Mutating a nanobody against a Sphingomonas transmembrane protein

The target is a transmembrane protein from Sphingomonas, or possibly one domain of it: MSNVQIQYPAAIVEPGTTFFQQAKLWLIDAAGLEKDALHIYFALILLFGSVWLFRWPLRSWKPFALILAFALIGEAWDIRDGLLTRVPLAVSVPLSLHDLWNTMFWPLAILLLARFTRVFDGQPAAVGPLDE

The starting nanobody is: QVQLQESGGGLVQAGGSLRLSCAASGSTSSIYTMGWYRQAPGKQRELVAHSIGGHYTNYADSVKGRFTISRDNAKNTVYLQMNSLKPEDTAVYYCNAHESLFYFLNFRYWGQGTQVTVSS

Computed backbone of the complex, before any changes:
């Protein structure tokens, strides 16, 4: 008769109705960040957090691959959720590409800067009177 | 968070028209679907119409050609123009919004509902 799952869940569904979900929403609201900014900050936090936690150099592909894997899994999940609620791919795919752009731009840029420039190299210690 | 405020319900004679409005307030930049459900006494809540991304609309078969959903993205407001109303359309009409804020953070919001009564 019907395979539509969105019709029969609770007649009123409150987002973040559990204490845990409400705490997440409060933290996001308190940060005061728009959706695009959330993706950029998340990517940078994961980039530098994984570098710090796992002692990976910035030139390594590992931080980039980690962020990309999370983003692709998250986008696949969000597209699936949209399909279950009758959102067509013509809407979901451009939104996913926008989110991927926001997530992956700076991790890629930082990787390339670390691999192909000296922008992250330290300054040699000053020797002699040139700094005096 | 998002709050939804419905308006425009009431009593109308069969063949008449009503226009429902639903205004979204709060953190609304991540809302991509807004629409209307209805629930008649003793029945399950059913989809009436969705406006998805401001470009796509879905209608229940029972209302196609009679109801029109429209959306004003600048005001974060969705409208339901209900024409050629029938007594079968009598129900509480609920505004609904779907938000995708971030990866895995998808939320649904409901208004409190507005009564539409169609007398014969």
């Amino acid at each position: 008769m019907s395979n539509v799952q969105i019709q029969y869940p609770a007649a009123i569904v409150e987002p973040g109705t559990t204490f845990f979900q409400q705490a997440k929403l409060w933290l996001i609201d308190a940060a005061g960040l728009e959706k695009d900014a959330l993706h950029i900050y998340f990517a940078l936090i994961l980039l530098f957090g994984s570098v710090w936690l796992f002692r990976w150099p910035l030139r390594s592909w590992k931080p980039f691959a980690l962020i990309l894997a999370f983003a692709l899994i998250g986008e696949a999940w969000d597209i699936r959720d949209g399909l279950l609620t009758r959102v067509p791919l013509a809407v979901s795919v451009p939104l996913s590409l926008h989110d991927l752009w926001n997530t992956m731009f700076w991790p890629l840029a930082i990787l390339l800067l670390a691999r192909f420039t000296r922008v992250f190299d330290g300054q040699p210690a000053a020797v002699g009177p040139l700094d005096e | 968070q998002v709050q939804l405020q419905e308006s425009g319900g009431g009593l109308v004679q069969a063949g008449g028209s009503l226009r429902l409005s639903c205004a979204a307030s709060g953190s609304t930049s991540s809302i991509y679907t807004m629409g209307w459900y209805r629930q008649a006494p003793g029945k399950q809540r059913e989809l009436v119409a969705h406006s998805i991304g401001g470009h796509y609309t879905n209608y229940a078969d029972s209302v196609k050609g009679r109801f029109t959903i429209s959306r004003d993205n600048a005001k974060n407001t969705v409208y339901l123009q209900m024409n050629s109303l029938k007594p079968e359309d009598t129900a509480v009409y609920y505004c609904n919004a779907h938000e995708s804020l971030f990866y895995f953070l998808n939320f649904r919001y409901w208004g409190q509902g507005t009564q539409v009564t169609v007398s014969s």

Residues are numbered sequentially along each chain, without an antibody numbering scheme. The site is mostly helical, with hydrophobic target residues such as Ile28, Phe42, Phe70, Trp77 and Val91 alongside charged ones such as Lys35 and Asp78. The nanobody reaches it mainly through its third binding loop, CDR3, with help from CDR1 and CDR2. All structures and binding effects here are computed, and only experiments could confirm them. Each round mutates the best design so far, called the template, and is judged against it.

The first round changes threonine 33 to isoleucine and phenylalanine 102 to tryptophan. Thr33 has no stable contact, while Phe102 rests against target Leu38, His39 and Phe42. The pair is predicted to be deleterious. No reliable binding mode emerges, so the cause is uncertain, though tryptophan may be too bulky here.

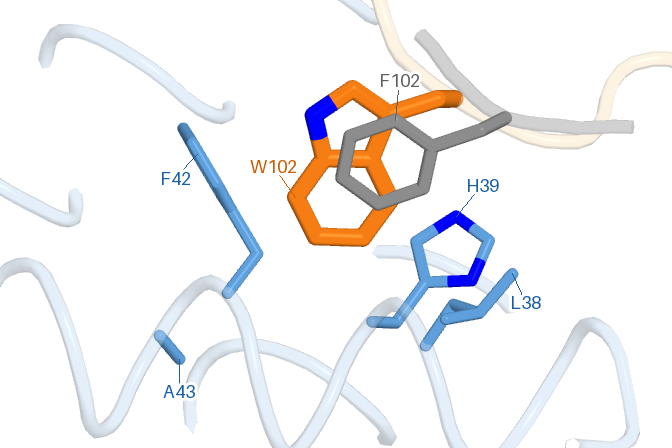
Phenylalanine 102 to tryptophan near target Leu38, His39 and Phe42, with the old side chain gray, the new one orange and target residues blue. The close-ups each come from a single predicted structure, whose polar contacts are dashed; the discussion ignores those that don't recur across predictions.

Round two changes phenylalanine 102 to leucine and phenylalanine 104 to methionine. Besides the Phe102 contacts, this involves the packing of Phe104 against target Phe70, Ile73, Gly74 and Trp77. Predicted binding is essentially unchanged, and the template stays. The nanobody shifts, with Leu102 retaining target His39 and Phe42, and Met104 retaining Trp77 and a backbone hydrogen bond to Asp78. Sizeable hydrophobic side chains can apparently stand in for these rings.

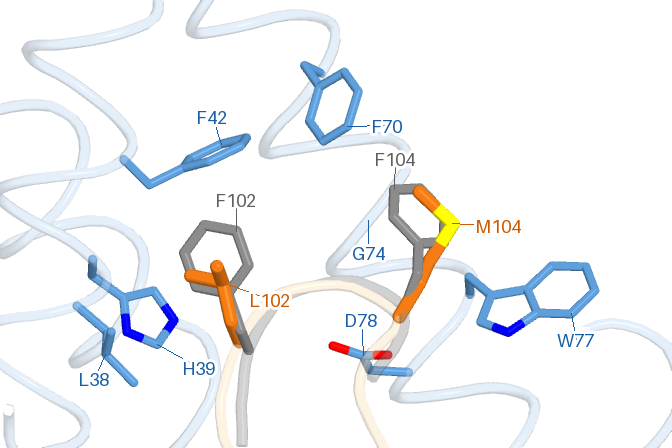
Phenylalanine 102 to leucine and phenylalanine 104 to methionine, with target Leu38, His39, Phe42 and Trp77.

Round three mutates serine 30 to glutamine and phenylalanine 102 to serine. Ser30 only grazes target Lys35, whereas Phe102 covers the patch around Phe42. The variant ranks lower and cannot be placed with confidence. A small polar serine probably leaves that patch uncovered, although the two mutations are not separated.

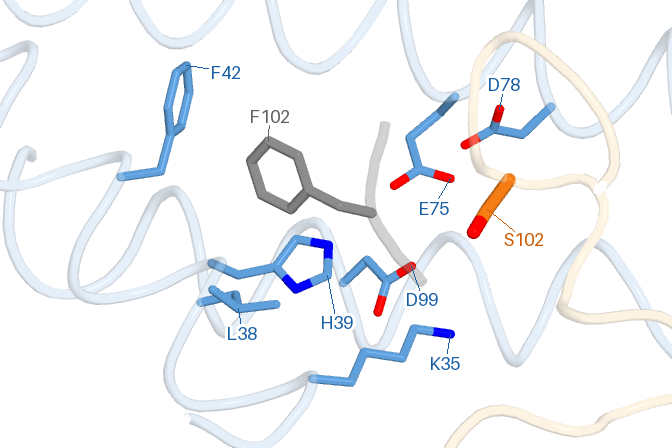
Phenylalanine 102 to serine, overlaid on the template's pose, near target Leu38, His39 and Phe42.

Round four combines isoleucine 52 to leucine, asparagine 58 to tyrosine, leucine 101 to phenylalanine and phenylalanine 107 to valine. Ile52 contacts target Val91 and Leu101 contacts target Ile28, while the other two barely reach the target. Computed binding goes down. Without a dependable model of the complex, no single mutation can be blamed.

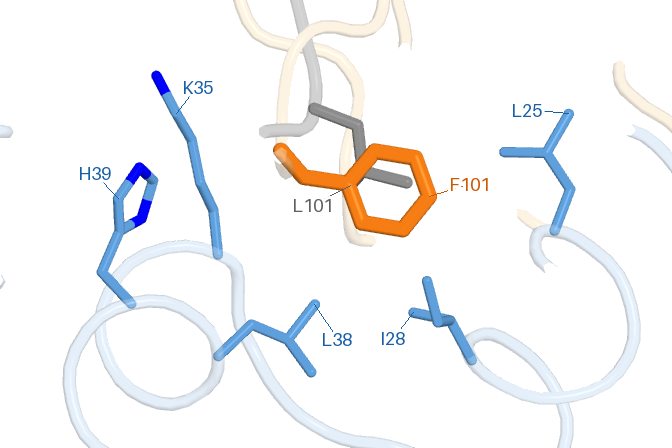
Leucine 101 to phenylalanine beside target Leu25, Ile28 and Leu38.

In round five, serine 29 goes to histidine and leucine 105 to phenylalanine. Ser29 hydrogen-bonds to target Glu34, and Leu105 brushes target Lys24 and Ile28. The result is a predicted gain, and this becomes the template. In a shifted pose, His29 lies against Glu34, Phe105 packs against Lys24 and Ile28, and the backbone of binder Phe104 gains a hydrogen bond to Lys24. The larger ring plausibly fills space that leucine left open.

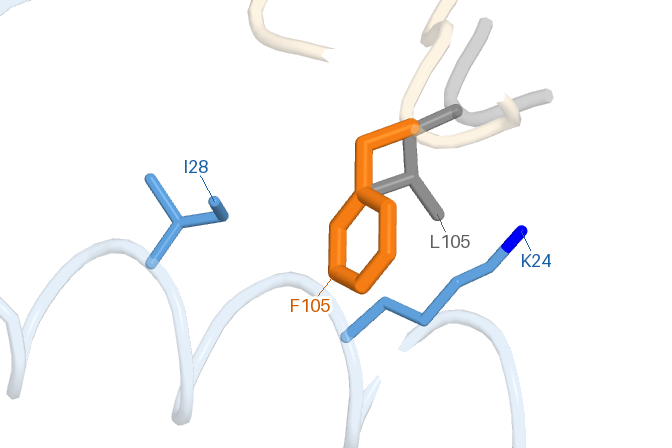
Leucine 105 to phenylalanine against target Lys24 and Ile28.

Round six changes histidine 50 to valine and phenylalanine 104 to asparagine. His50 skims target Thr85, Arg86 and Val87, while Phe104 occupies the hydrophobic surface between target Phe70 and Trp77. Predicted binding is sharply reduced, and no credible pose remains. A short amide is probably a poor substitute for the ring, though Val50 may contribute.

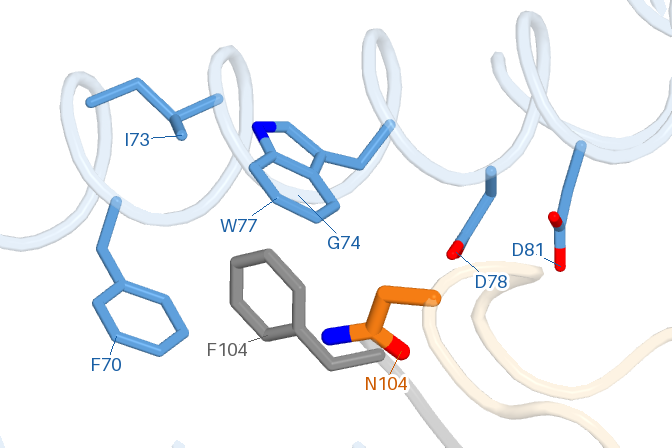
Phenylalanine 104 to asparagine, overlaid on the template's pose, near target Phe70, Ile73 and Trp77.

Round seven pairs phenylalanine 104 to arginine with arginine 108 to threonine. Phe104 has the same hydrophobic partners, and Arg108 forms salt bridges with target Glu14 and Asp81 and touches Thr85. A large predicted loss follows, again without a reliable structure. Placing a charge against a nonpolar surface is a likely cause, but the removal of Arg108 confounds the comparison.

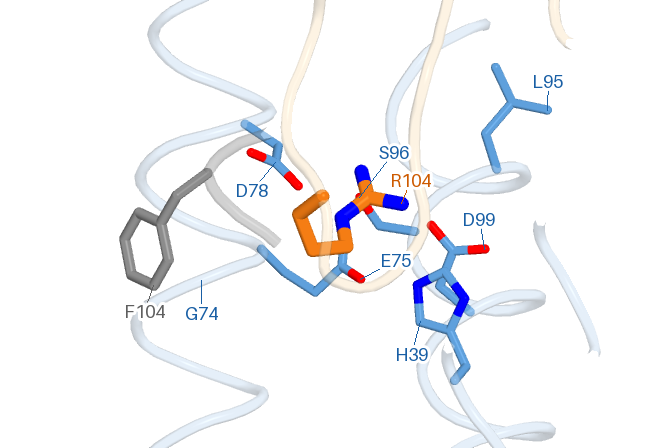
Phenylalanine 104 to arginine, overlaid on the template's pose, near target Gly74, Glu75 and Asp78.

Round eight introduces tyrosine 32 to leucine, asparagine 58 to aspartate, serine 100 to asparagine and arginine 108 to histidine. Tyr32 grazes target Leu95, Asn58 has no stable partner, Ser100 lightly touches target Lys35 and Asp78, and Arg108 holds its salt bridges. The set is predicted to be beneficial and is carried forward. As the pose adjusts, Leu32 meets target Val87, Asp58 forms a salt bridge with target Arg86, and Asn100 hydrogen-bonds to both Lys35 and Asp78. His108 gives up the old salt bridges, so the new contacts together seem to outweigh them.

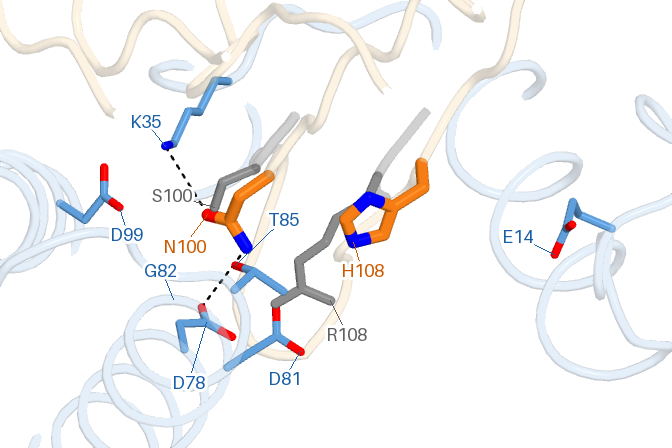
Serine 100 to asparagine and arginine 108 to histidine, with target Glu14, Lys35, Asp78 and Asp81.

Round nine mutates histidine 98 to tyrosine and glutamate 99 to glutamine. His98 barely reaches target Asp81 and Thr85, and Glu99 has no lasting contact. Computed binding goes up, giving a new template. Tyr98 hydrogen-bonds to Asp81 and packs against it and target Gly82, while Gln99 remains unengaged. The longer reach of tyrosine is the likelier explanation, though removing a negative charge could also help.

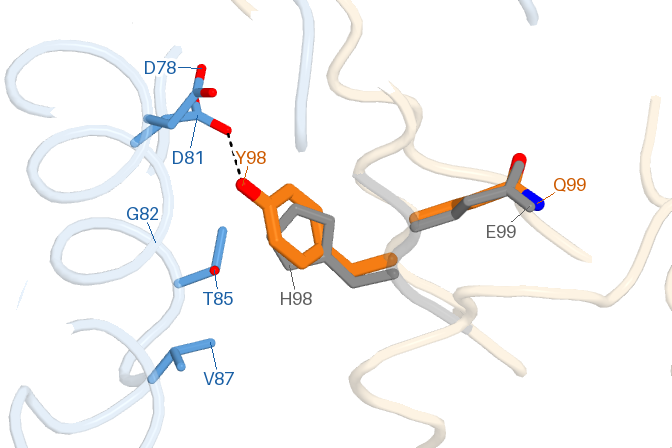
Histidine 98 to tyrosine and glutamate 99 to glutamine, near target Asp81, Gly82 and Thr85.

Round ten changes asparagine 100 to aspartate and phenylalanine 104 to histidine. Asn100 links target Lys35 and Asp78, and Phe104 spans the surface from target Phe70 to Trp77. This variant ranks lower. Asp100 forms a salt bridge with Lys35 but sits close to the like charge of Asp78, and Trp77 is the only packing partner His104 retains. Repulsion and lost hydrophobic contact may both count.

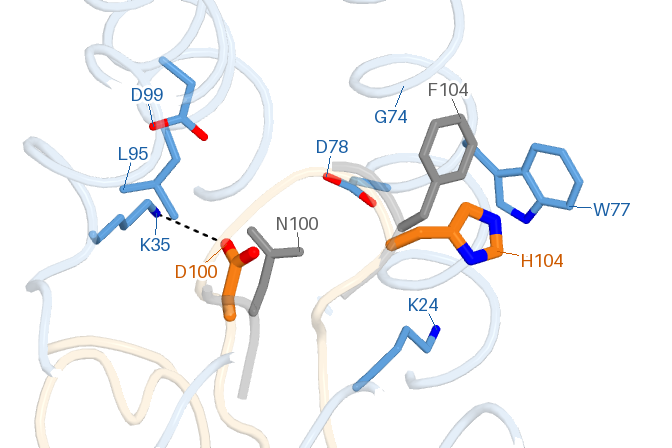
Asparagine 100 to aspartate and phenylalanine 104 to histidine, with target Lys35, Trp77 and Asp78.

In round eleven, aspartate 58 goes to serine and phenylalanine 105 to valine. Asp58 pairs with target Arg86, and Phe105 now touches target Lys24, Leu27 and Ile28. Predicted binding is reduced. Ser58 makes no stable contact and Val105 misses Leu27, suggesting that one or both replacements are too short.

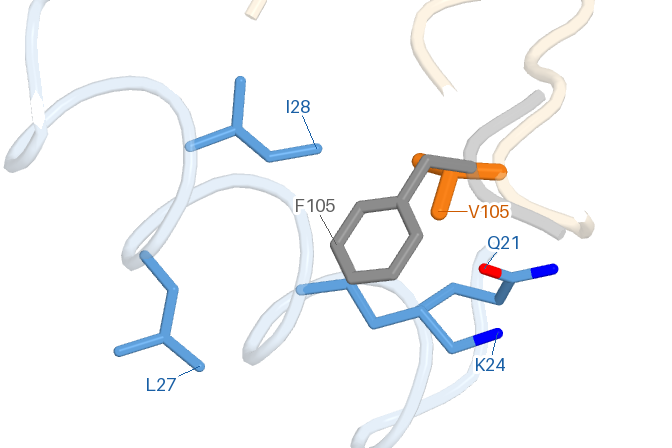
Phenylalanine 105 to valine beside target Lys24, Leu27 and Ile28.

Round twelve tests tyrosine 59 to tryptophan and histidine 108 to aspartate. Tyr59 grazes target Arg86, and His108 rests on target Ile12 and Thr85. The pair is predicted to be neutral and is not adopted. Neither new residue holds a contact, but the pose shifts and binder Tyr98 picks up target Thr85 and Val87. Both mutated positions appear peripheral.

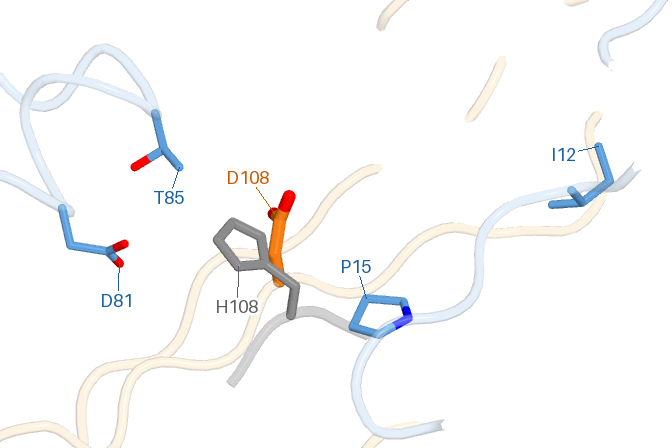
Histidine 108 to aspartate near target Ile12, Asp81 and Thr85.

Round thirteen changes histidine 50 to tryptophan and tyrosine 98 to phenylalanine. His50 lies against target Arg86, while Tyr98 engages target Asp81 and Gly82. The outcome is a predicted loss. Trp50 hydrogen-bonds to the backbone of target Thr85, but Phe98 loses the bond to Asp81 and most of its packing. This suggests that the tyrosine hydroxyl matters, although Trp50 may share the blame.

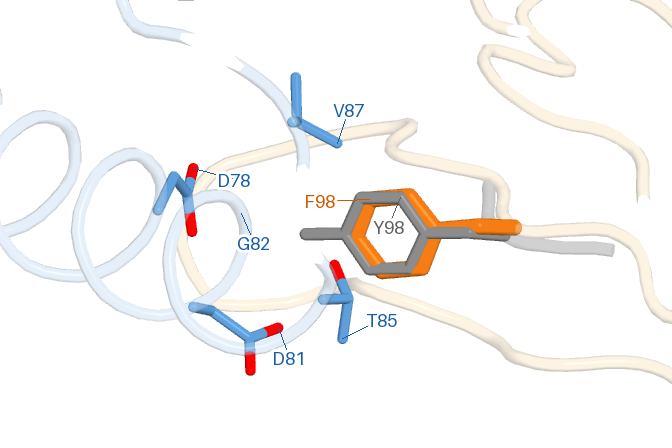
Tyrosine 98 to phenylalanine near target Asp81, Gly82 and Thr85.

Round fourteen combines isoleucine 52 to aspartate, tyrosine 59 to tryptophan, tyrosine 103 to isoleucine and tyrosine 109 to lysine. Ile52 touches target Val87, Pro88 and Val91, Tyr59 grazes Arg86, and Tyr109 touches Leu25. Tyr103 nestles among target His39, Phe70, Ala71 and Gly74 and hydrogen-bonds to Glu75 and Thr103. Computed binding goes down steeply. In the shifted complex, Ile103 keeps only Gly74, Asp52 keeps only Val91, and Trp59 and Lys109 hold no contact. Removing the deeply engaged Tyr103 is probably the largest cost, though it is not tested alone.

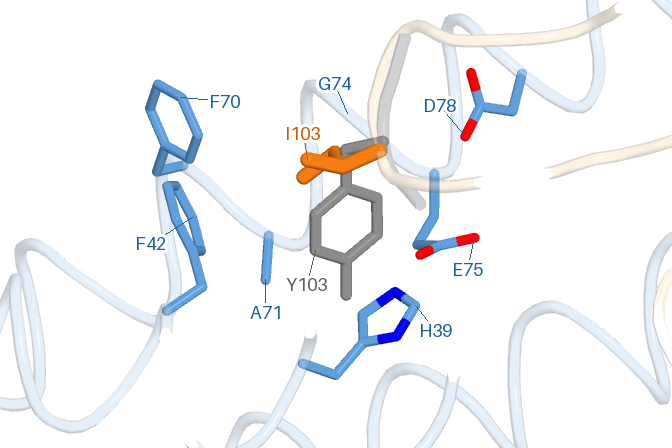
Tyrosine 103 to isoleucine among target His39, Phe70, Gly74 and Glu75.

Round fifteen brings aspartate 58 to tyrosine, asparagine 100 to histidine, leucine 101 to methionine and tyrosine 109 to phenylalanine. The old residues contact, respectively, target Arg86, Lys35 with Asp78, Ile28 and Leu25. The variant ranks about level with the template, which is retained. Tyr58 packs against Arg86, His100 against Asp78 and Phe109 against Leu25, while Met101 adds target Leu38 to Ile28. New packing seems to offset the lost polar bonds.

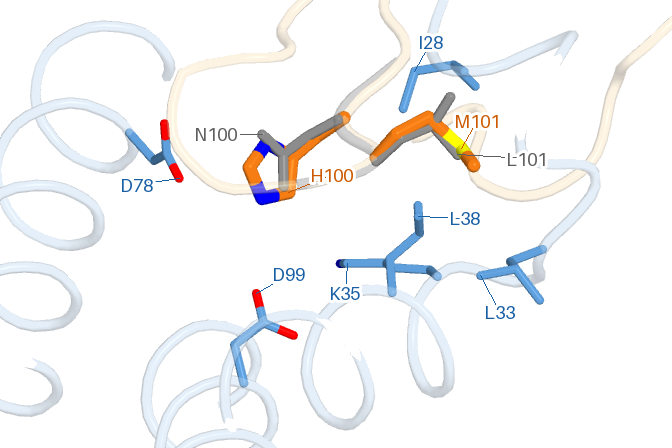
Asparagine 100 to histidine and leucine 101 to methionine, with target Ile28, Lys35, Leu38 and Asp78.

Round sixteen mutates glycine 53 to leucine and histidine 55 to glycine, two CDR2 residues without stable target contacts. Predicted binding is improved, and the variant becomes the template. Leu53 packs against target Val91 and Leu95, while Gly55 touches nothing consistently. Binder Leu32 and Ile52 lose some packing, but Tyr98 gains target Thr85, Val87 and a hydrogen bond to the Gly82 backbone. Leucine probably helps by covering a hydrophobic patch, and Gly55 may let the loop adjust.

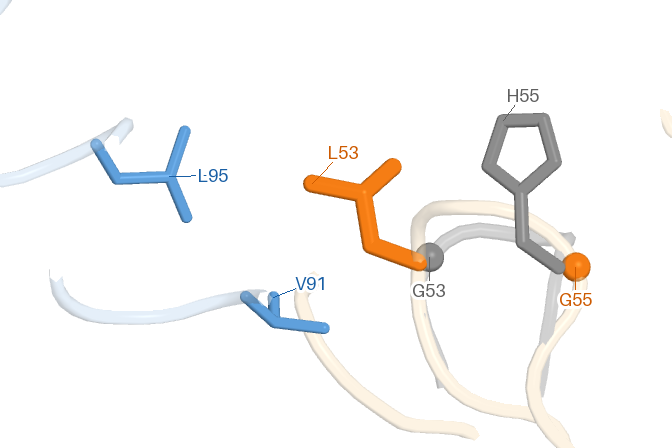
Glycine 53 to leucine and histidine 55 to glycine, near target Val91 and Leu95.

Round seventeen changes leucine 53 to phenylalanine and tyrosine 98 to glycine. Leu53 covers target Val91 and Leu95, and Tyr98 reaches from target Asp81 to Val87. The pair is predicted to be deleterious. Phe53 retains only Leu95, Gly98 has no contact, and the shifted pose breaks the hydrogen bonds of binder Asn100. Tyr98 may therefore help to position the rest of CDR3.

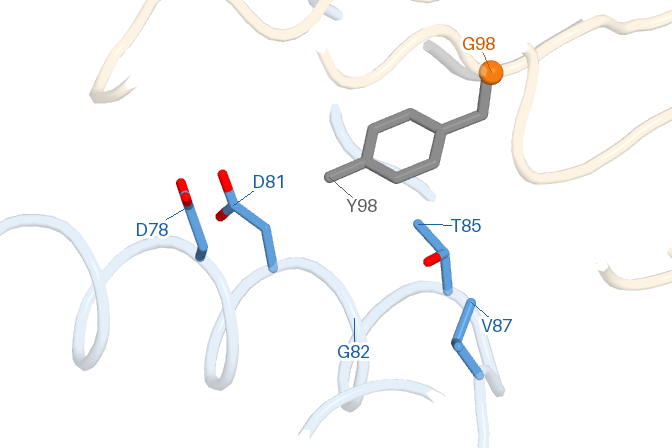
Tyrosine 98 to glycine beside target Asp81, Gly82, Thr85 and Val87.

In round eighteen, leucine 53 goes to lysine and leucine 101 to glycine. The first leucine contacts target Val91 and Leu95, and the second target Ile28. The variant ranks lower. Lys53 scarcely touches its patch, Gly101 loses Ile28, and binder Asn100 loses its bond to target Asp78. Both surfaces seem better served by an aliphatic side chain.

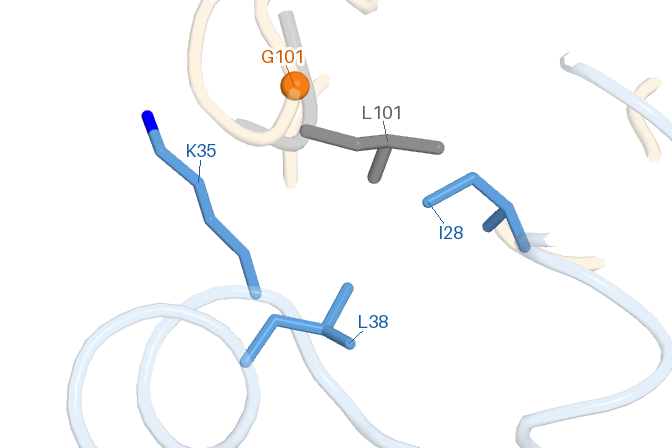
Leucine 101 to glycine near target Ile28, Lys35 and Leu38.

The best design overall is the template from round sixteen, which carries the mutations of rounds five, eight, nine and sixteen. It ranks far higher than the start in predicted binding, and its interface is modelled with confidence.

Its sequence is: QVQLQESGGGLVQAGGSLRLSCAASGSTHSILTMGWYRQAPGKQRELVAHSILGGYTDYADSVKGRFTISRDNAKNTVYLQMNSLKPEDTAVYYCNAYQNLFYFFNFHYWGQGTQVTVSS

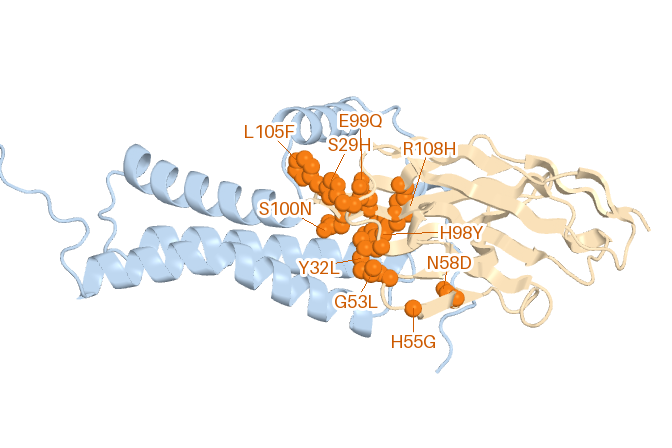
The final complex, with the target pale blue, the nanobody pale orange and side chains that differ from the start as orange spheres.

For this target, the predictions favor a hydrophobic CDR3 core at binder positions 101 to 105. Position 101 suits leucine or methionine against target Ile28, and 102 suits phenylalanine or leucine against Phe42. Position 103 suits tyrosine bonded to target Glu75 and Thr103, 104 suits phenylalanine or methionine against Trp77, and 105 suits phenylalanine against Lys24 and Ile28. Around this core, they favor tyrosine at 98 for target Asp81, uncharged asparagine or histidine at 100 near Asp78, and leucine at 53 for Val91 and Leu95. Aspartate or tyrosine at 58 can reach target Arg86, and positions 59 and 108 look more tolerant.

The changes to avoid are small, polar or charged replacements on the hydrophobic patches, especially at 104, along with extra bulk at 102, a negative charge beside target Asp78 and the loss of either Tyr98 or Tyr103 from the binder. Because every round combines mutations, each of these preferences remains an inference.